# Exploring a nanobody interface with YbeY

The target is the rRNA maturation RNase YbeY from Candidatus Woesebacteria.

Target sequence: MNKIFVTNESNYPFNSSELKKRLKTFLLKKDLHNSAVEIALVDESEMKRLGKTYLKEKDASVHNVLSFPTAEARKKFVPPPDGVRRLGEIVICYPKALEEAEGEGKDIEDKIYELAEHGTLHLLGKHHG

Starting nanobody, numbered sequentially along the chain: QVQLQESGGGLVQAGGSLRLSCAASEHISGVRYVGWFRQAPGKEREFVAAITWSEGYAYYADSVKGRFTISRDNAKRTQYLQMSSLKPEDTAVYYCAAGRYLVSALLGLDIDYWGQGTQVTVSS

Predicted structure:
Amino acid sequence: MNKIFVTNESNYPFNSSELKKRLKTFLLKKDLHNSAVEIALVDESEMKRLGKTYLKEKDASVHNVLSFPTAEARKKFVPPPDGVRRLGEIVICYPKALEEAEGEGKDIEDKIYELAEHGTLHLLGKHHG
Amino acid sequence: QVQLQESGGGLVQAGGSLRLSCAASEHISGVRYVGWFRQAPGKEREFVAAITWSEGYAYYADSVKGRFTISRDNAKRTQYLQMSSLKPEDTAVYYCAAGRYLVSALLGLDIDYWGQGTQVTVSS
Repeated sequence: MNKIFVTNESNYPFNSSELKKRLKTFLLKKDLHNSAVEIALVDESEMKRLGKTYLKEKDASVHNVLSFPTAEARKKFVPPPDGVRRLGEIVICYPKALEEAEGEGKDIEDKIYELAEHGTLHLLGKHHG
Repeated sequence: QVQLQESGGGLVQAGGSLRLSCAASEHISGVRYVGWFRQAPGKEREFVAAITWSEGYAYYADSVKGRFTISRDNAKRTQYLQMSSLKPEDTAVYYCAAGRYLVSALLGLDIDYWGQGTQVTVSS
């Protein structure tokens, strides 16, 4: 069974159950049946910090989404022998996503799903150009 | 503010076993993983093991897989590292760690909380 974990520490107004449902459907379309994805909703300050740390940005901008594939750290560990494909971590800047959703005429749930789908493709080694 | 306290280090003969414990002084909001790193004299700190706090997914460095077992007790806010078949190259200061981003931790970056360390010495 695919599992989606959503962390919303700042308690942003958001329906995480719908996000999980949509993303699980997406994973099934990609023929993934036993995967795990972690998603965090964060503020602008945390997103700048992550950009500096993970991407080594000198003047970190506020990204709307960053993704961290588990595969990038695979040389550091041996995974559990449980058959679960742990794709990685997706971090979404909620204030930035809200700003973009308003400018695009979308609700926040659709925008967050769009960013999560994009992040998931990155975790799978695919890119949208 | 949050303190991580290790215990259980010591001197042990090669082939022996030790159990390290790490307790948090209070609940850490947003913690996704707990784990262990070690540092031998003159060497860089290296990843040993981690476990995701809620789900219990365990990750091990290749050098310890099959010999070490990480576990946690959420009710006691405590994690444990059971070390078996110890070798002299396992000699190091072992540091408890906790944080929010597992991939960062696996790369040795951005560790949010550290213990003070406990010495493990494996004699031949």

All structures and changes in binding described here come from computation, not from measurement.

## 1. Positions 58 and 107

Does changing the binder's Ala58 to Pro and Leu107 to Arg affect how it binds? It seems to: predicted binding improves greatly. This variant becomes the template, the best design so far, on which further substitutions are made.

In CDR2, Ala58 only grazes the target's Pro80, whereas Pro58 makes a backbone hydrogen bond to target Arg86. In CDR3, Leu107 rests on target Ala73, while Arg107 lies against target Tyr54.

The whole binder also shifts. Its Tyr33 gains packing and a hydrogen bond with target Glu38, and its Tyr57 reaches target Lys3, while its Tyr59 and Tyr60 give up some contacts with target loops. Proline may stiffen CDR2, and arginine suits an aromatic neighbour, but neither can be credited alone.

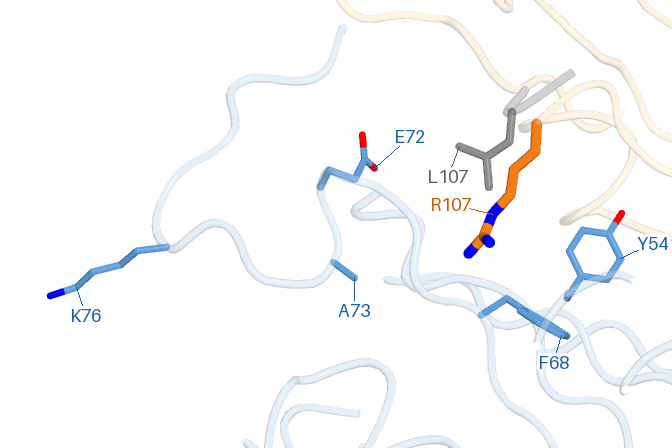
Leu107 to Arg near Tyr54 and Ala73, with the old side chain in gray, the new one in orange and target residues in blue. Only one of the repeated predictions is pictured each time, with dashes for its possible hydrogen bonds; only those that persist from model to model count as bonds in the text.

## 2. Position 110

What should we expect from Asp110 to Tyr in CDR3? Binding is likely much impaired relative to the template.

Asp110 forms a salt bridge with Arg49 on a target helix and sits against target Tyr54. The variant has no reliable pose, so its contacts are unknown. Exchanging a small anion for a large neutral ring plausibly costs that charge pairing.

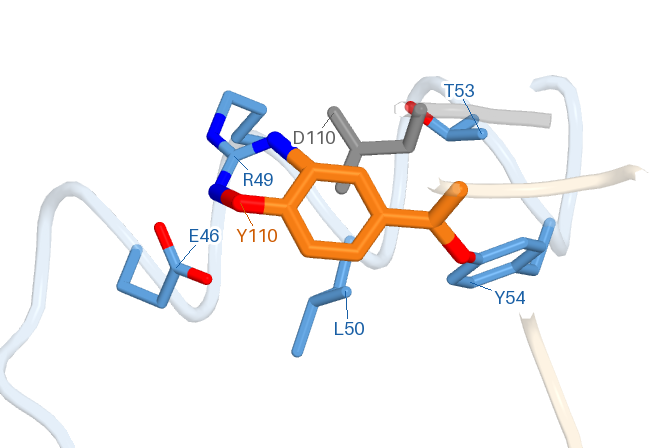
Asp110 to Tyr near target Arg49, Thr53 and Tyr54.

## 3. Positions 100 and 103

How well does the binder recognise YbeY with Arg100 to Tyr and Val103 to Gly, both in CDR3? Predicted recognition suffers badly.

Arg100 pairs with target Glu46, despite lying near the like charge of target Arg49. Val103 nestles against target Tyr54 and Phe68, and its backbone hydrogen bonds to target Glu89. No convincing complex emerges for the variant. Losing the charge, losing the hydrophobic side chain or loosening the loop could each be responsible.

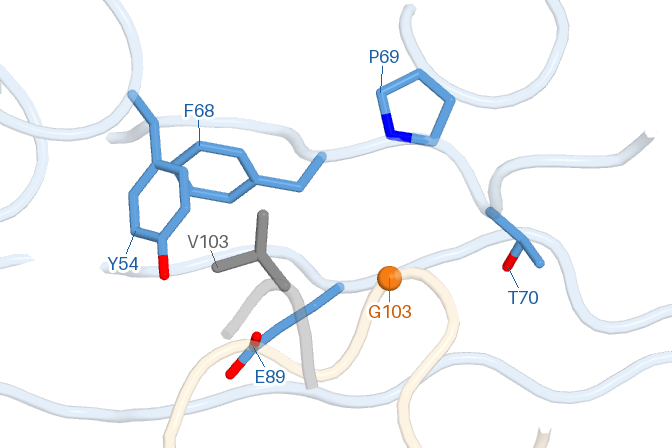
Val103 to Gly near target Tyr54, Phe68 and Glu89.

## 4. Position 33

Does Tyr33 to Leu in CDR1 make a difference? It seems to: modelled binding weakens sharply.

Tyr33 both lies against and hydrogen bonds to Glu38 on a target strand. With leucine, the binder cannot be placed with confidence. A branched side chain may be a poor replacement for the flat ring, though the hydroxyl disappears in the same step.

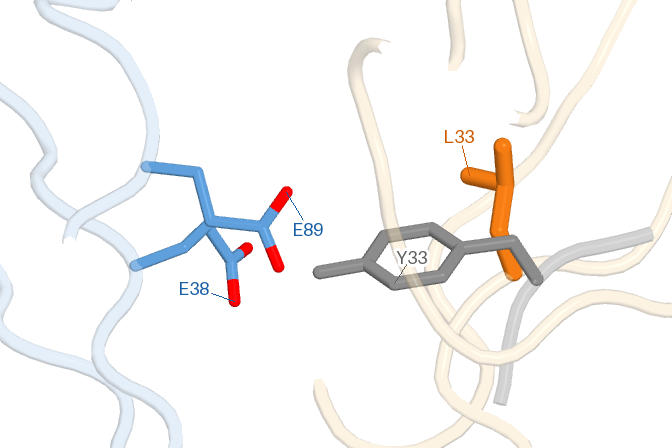
Tyr33 to Leu near target Glu38 and Glu89.

## 5. Positions 33, 101 and 107

What is the outlook for Tyr33 to Phe, Tyr101 to Trp and Arg107 to Tyr in the binder? Binding is likely far poorer than the template's.

Tyr33 meets target Glu38, and Arg107 meets target Tyr54. Tyr101, in CDR3, is surrounded by the target's Ala40, Val42, Glu46, Leu50 and Glu89, and hydrogen bonds to Glu46. Tryptophan could be too large for that space, but with three substitutions and no trustworthy pose, the cause stays open.

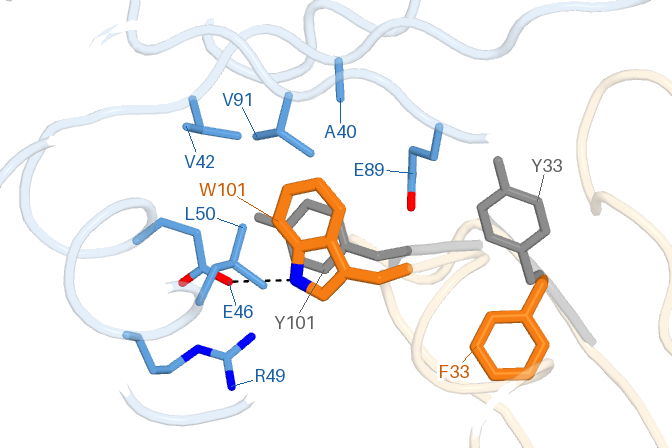
Tyr101 to Trp and Tyr33 to Phe, with target residues including Val42, Glu46, Leu50 and Glu89.

## 6. Position 57

What does Tyr57 to Phe in CDR2 do to recognition? Predicted recognition improves markedly, and this variant becomes the template.

Tyr57 lies against the target's Lys3, Phe5, Ala36 and Arg86. Phe57 keeps all of these and adds target Val84. Lysine and arginine have long hydrocarbon stems, so this patch is greasier than its charges suggest. The tyrosine hydroxyl has no evident partner here, and removing it probably lets the ring settle in without burying an unsatisfied polar group.

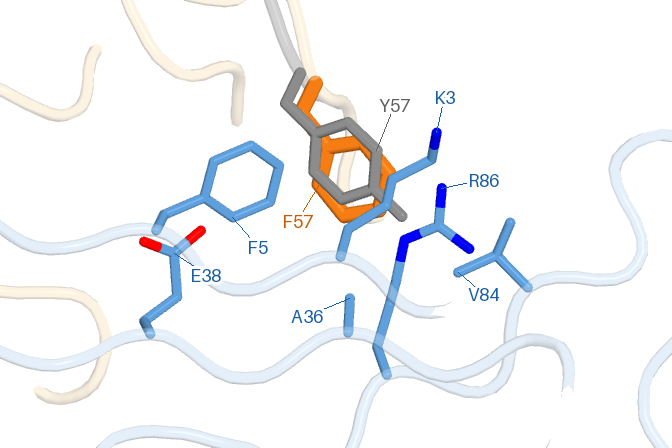
Tyr57 to Phe among target Lys3, Phe5, Ala36, Val84 and Arg86.

## 7. Position 32

Does Arg32 to Asn in CDR1 alter binding? It doesn't appear to: predicted binding is about the same, and the template keeps Arg32.

Arginine makes a salt bridge with target Glu38 and both touches and hydrogen bonds to target Thr7. Asparagine merely brushes target Thr7 and Glu9. The contacts alone do not explain why so little changes. Perhaps the arginine's interactions only just repay the cost of immobilising it and displacing water.

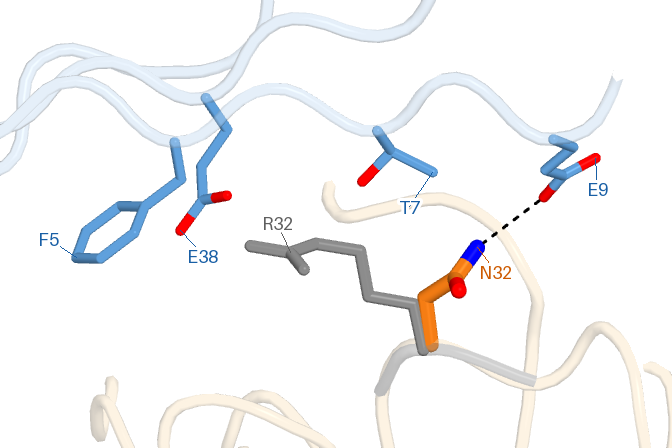
Arg32 to Asn near target Thr7, Glu9 and Glu38.

## 8. Positions 57, 59 and 104

How should a binder with Phe57 to Tyr, Tyr59 to Asp and Ser104 to Thr compare with the template? It is expected to bind far less well.

The first substitution restores the less favorable hydroxyl at position 57. Tyr59, also in CDR2, contacts target Arg86 and hydrogen bonds to target Glu38, which an aspartate might repel. Ser104 in CDR3 hydrogen bonds to target Tyr54, and threonine adds a methyl group there. The variant gives no dependable structure, and these effects cannot be separated.

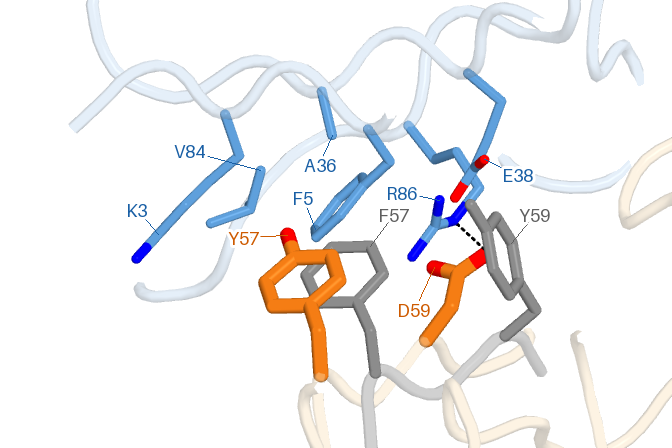
Phe57 to Tyr and Tyr59 to Asp near target Phe5, Glu38, Val84 and Arg86.

## 9. Positions 55, 100 and 104

How is recognition affected by the binder substitutions Glu55 to Tyr, Arg100 to Asn and Ser104 to Lys? In the prediction, it deteriorates severely.

Glu55 in CDR2 leans on target Phe5, Arg100 pairs with target Glu46, and Ser104 bonds to target Tyr54. The variant's placement is uncertain. Asparagine cannot supply the salt bridge, and both tyrosine and lysine need extra room, so any of the three may contribute.

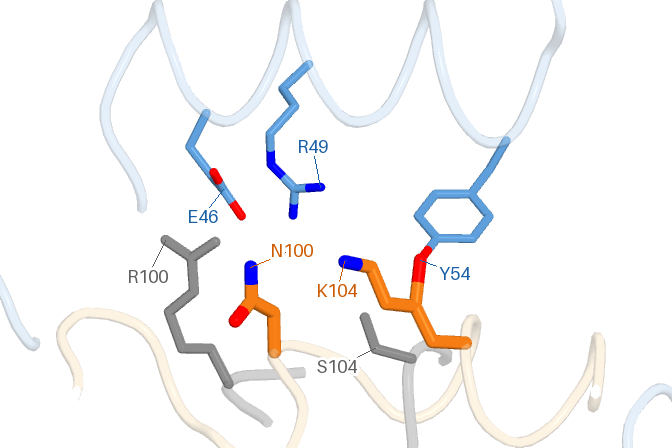
Ser104 to Lys and Arg100 to Asn near target Glu46, Arg49 and Tyr54.

## 10. Position 110

Does the binder's Asp110 to Pro affect binding? It seems to: computed binding is much weaker.

Pro110 touches target Thr53, but the salt bridge to target Arg49 and the contact with target Tyr54 are gone. Proline also constrains the backbone. Still, two very different neutral replacements now fare poorly, which suggests that the negative charge matters.

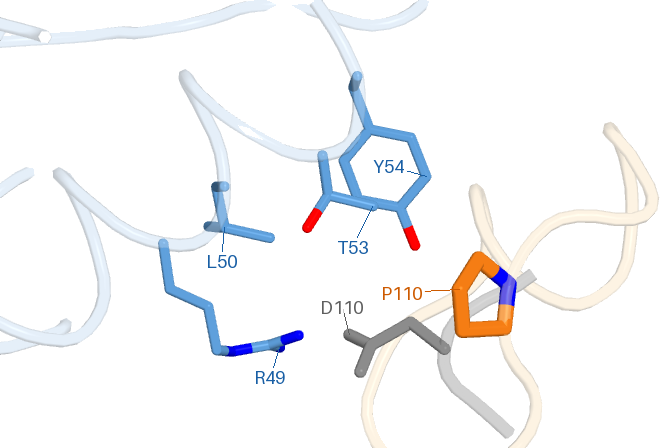
Asp110 to Pro near target Arg49, Thr53 and Tyr54.

## 11. Positions 58, 100 and 101

What is the expected result of Pro58 to Ala, Arg100 to Pro and Tyr101 to Pro in the binder? Binding is likely to fall well below the template's.

Pro58 bonds through its backbone to target Arg86, while Arg100 and Tyr101 both engage target Glu46. Consecutive prolines remove the charge and the ring and could reshape CDR3. With no credible pose, the part played by the return to Ala58 is unknown.

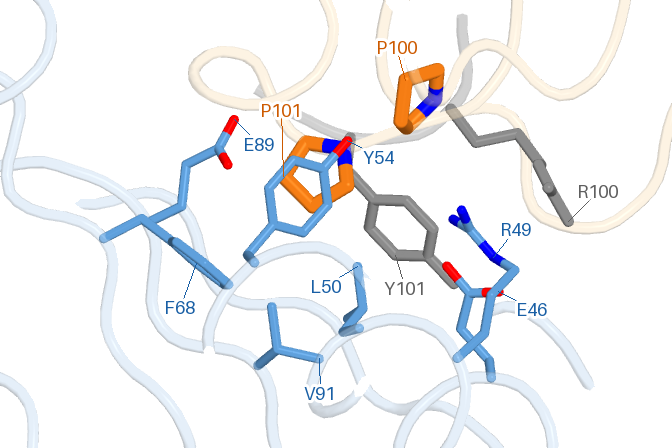
Tyr101 to Pro and Arg100 to Pro near target Glu46, Leu50 and Glu89.

## 12. Positions 103 and 110

What happens to recognition with Val103 to Gly and Asp110 to Gln in CDR3? It is predicted to suffer greatly.

Glycine has no side chain to lay against target Tyr54 and Phe68. Glutamine is polar but cannot form a salt bridge with target Arg49. No firm pose results. This fits the earlier losses involving both positions, although it isolates neither.

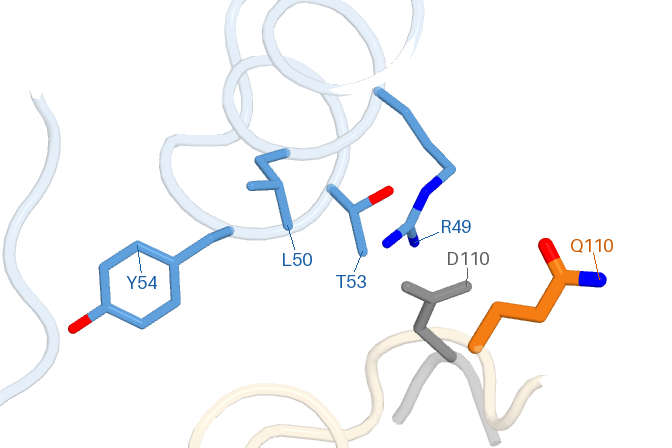
Asp110 to Gln near target Arg49 and Tyr54.

## 13. Position 33

Does Tyr33 to Asn in CDR1 change binding? It seems to: predicted binding drops steeply.

Where tyrosine rests on target Glu38, asparagine makes no lasting contact. The binder's Leu102 also loses touch with target Gly88. Neither hydrophobic leucine nor polar asparagine stands in for tyrosine, so the size and shape of the ring may be what counts.

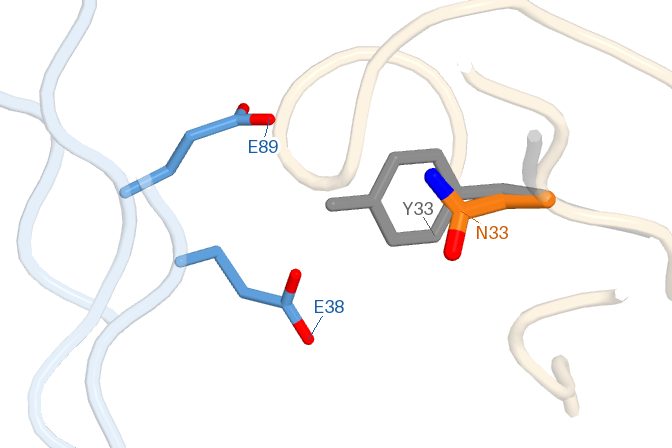
Tyr33 to Asn near target Glu38 and Glu89.

## 14. Position 104

Where would Ser104 to Asn in CDR3 leave binding? It is likely much worse than the template's.

Ser104 uses both backbone and side chain to hydrogen bond with target Tyr54. Asparagine can form hydrogen bonds too, yet the variant finds no well-defined pose. The site may need serine's short reach, which would also fit the variants containing Thr104 and Lys104.

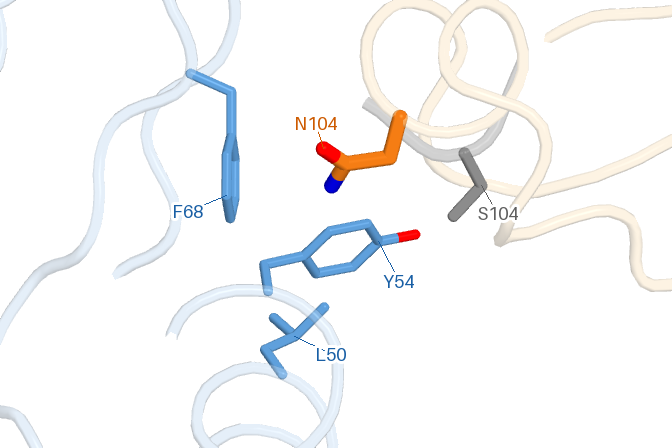
Ser104 to Asn near target Leu50, Tyr54 and Phe68.

## 15. Positions 32, 33 and 52

How does the binder recognise YbeY with Arg32 to Asn, Tyr33 to Phe and Thr52 to Ser? Predicted recognition improves, and all three substitutions pass into the template.

Asn32 again gives up the salt bridge to target Glu38 and only skims target Thr7 and Glu9. Phe33 still lies against Glu38, without the hydrogen bond. In CDR2, Ser52 scarcely reaches Glu38, like the threonine before it.

These contacts do not account for the gain, and Asn32 alone makes little difference on the same template. The variant does suggest that position 33 can spare its hydroxyl when the ring remains.

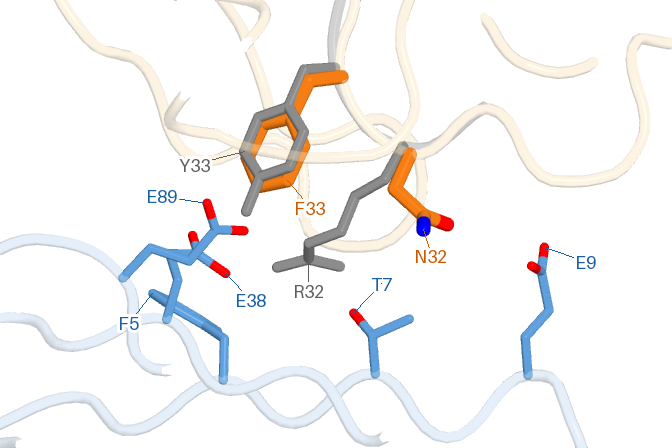
Arg32 to Asn and Tyr33 to Phe near target Thr7, Glu9 and Glu38.

## 16. Positions 30 and 55

Do Gly30 to Ser in CDR1 and Glu55 to Asp in CDR2 influence binding? They seem to: modelled binding weakens substantially.

Ser30 sits against target Glu9, which glycine hardly reaches. Asp55 keeps the contact with target Phe5 and adds a salt bridge to target Arg86. However, the binder's framework residue Asp62 lets go of target Phe77 and Val78, and its Leu102 loses target Glu38. The local gains may come at the expense of the overall fit.

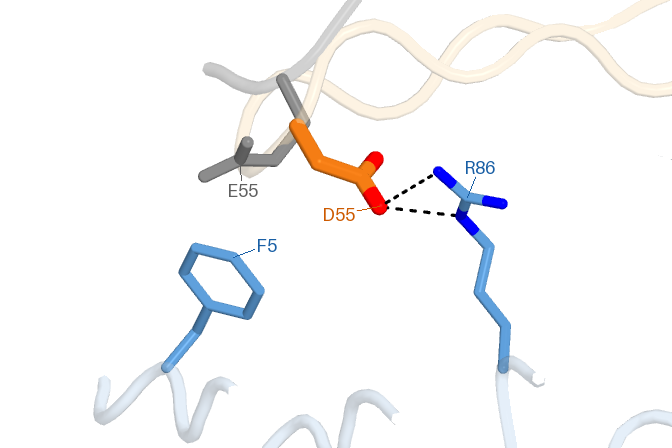
Glu55 to Asp near target Phe5 and Arg86, with the old binder laid onto the new pose.

## 17. Positions 30 and 58

What should follow from Gly30 to Leu and Pro58 to Gly in the binder? Binding is likely much impaired relative to the template.

Leu30 makes closer contact with target Glu9, but Gly58 lacks proline's backbone bond to target Arg86 and only grazes target Pro80. The binder's Phe47 and Tyr59 gain target Phe77, and its Ser52 bonds to target Glu38. Meanwhile, binder Phe33 leaves Glu38, and binder Phe57 loses target Lys3 and Ala36. A more flexible CDR2 or a crowded position 30 could be unseating these rings.

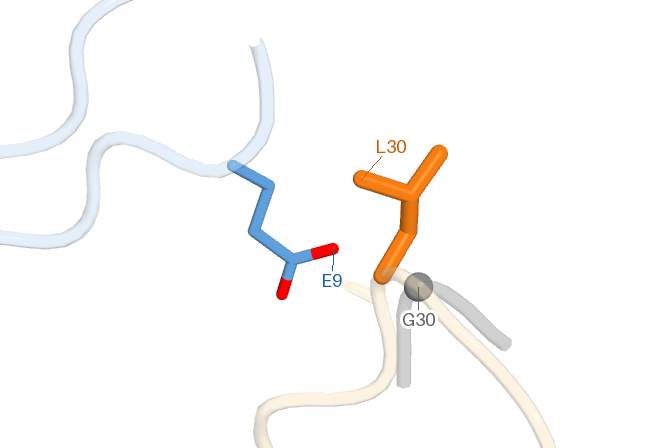
Gly30 to Leu beside target Glu9.

## What the predictions favor

The best design is variant 15, predicted to bind far better than the starting nanobody, with a confidently modelled interface. It carries Arg32 to Asn, Tyr33 to Phe, Thr52 to Ser, Tyr57 to Phe, Ala58 to Pro and Leu107 to Arg.

Final sequence: QVQLQESGGGLVQAGGSLRLSCAASEHISGVNFVGWFRQAPGKEREFVAAISWSEGFPYYADSVKGRFTISRDNAKRTQYLQMSSLKPEDTAVYYCAAGRYLVSALRGLDIDYWGQGTQVTVSS

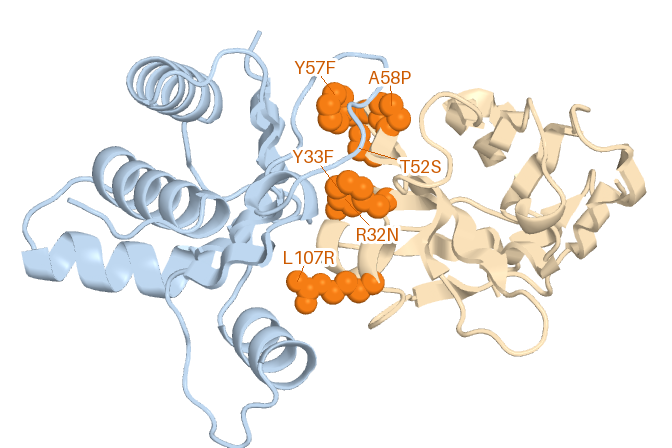
The final complex, with the target in pale blue, the binder in pale orange and side chains that differ from the start as orange spheres.

Along the target's strands, the predictions favor aromatic rings: binder Phe57 on the patch around target Phe5, Val84 and Arg86, and a ring at binder position 33 against target Glu38. Binder Tyr59 and Pro58 accompany these, while framework residues Asp62 and Lys65 hold the target loop at Val78.

On the helical side, they favor the binder's negative Asp110 opposite target Arg49 and its small Ser104 beside target Tyr54. The binder's Arg100 and Tyr101 at target Glu46, Val103 on target Phe68 and Arg107 on target Tyr54 also look worth keeping, although these are only ever changed in combination. The backbone of binder residues 102 and 103 bonds to target Glu89.

The predictions argue against neutral residues at binder position 110, enlarging 104, removing the ring at 33 or restoring the hydroxyl at 57. More tentatively, they discourage replacing the binder's Gly30 or Pro58. An added contact, even a salt bridge, is best judged by what happens to the rest of the interface.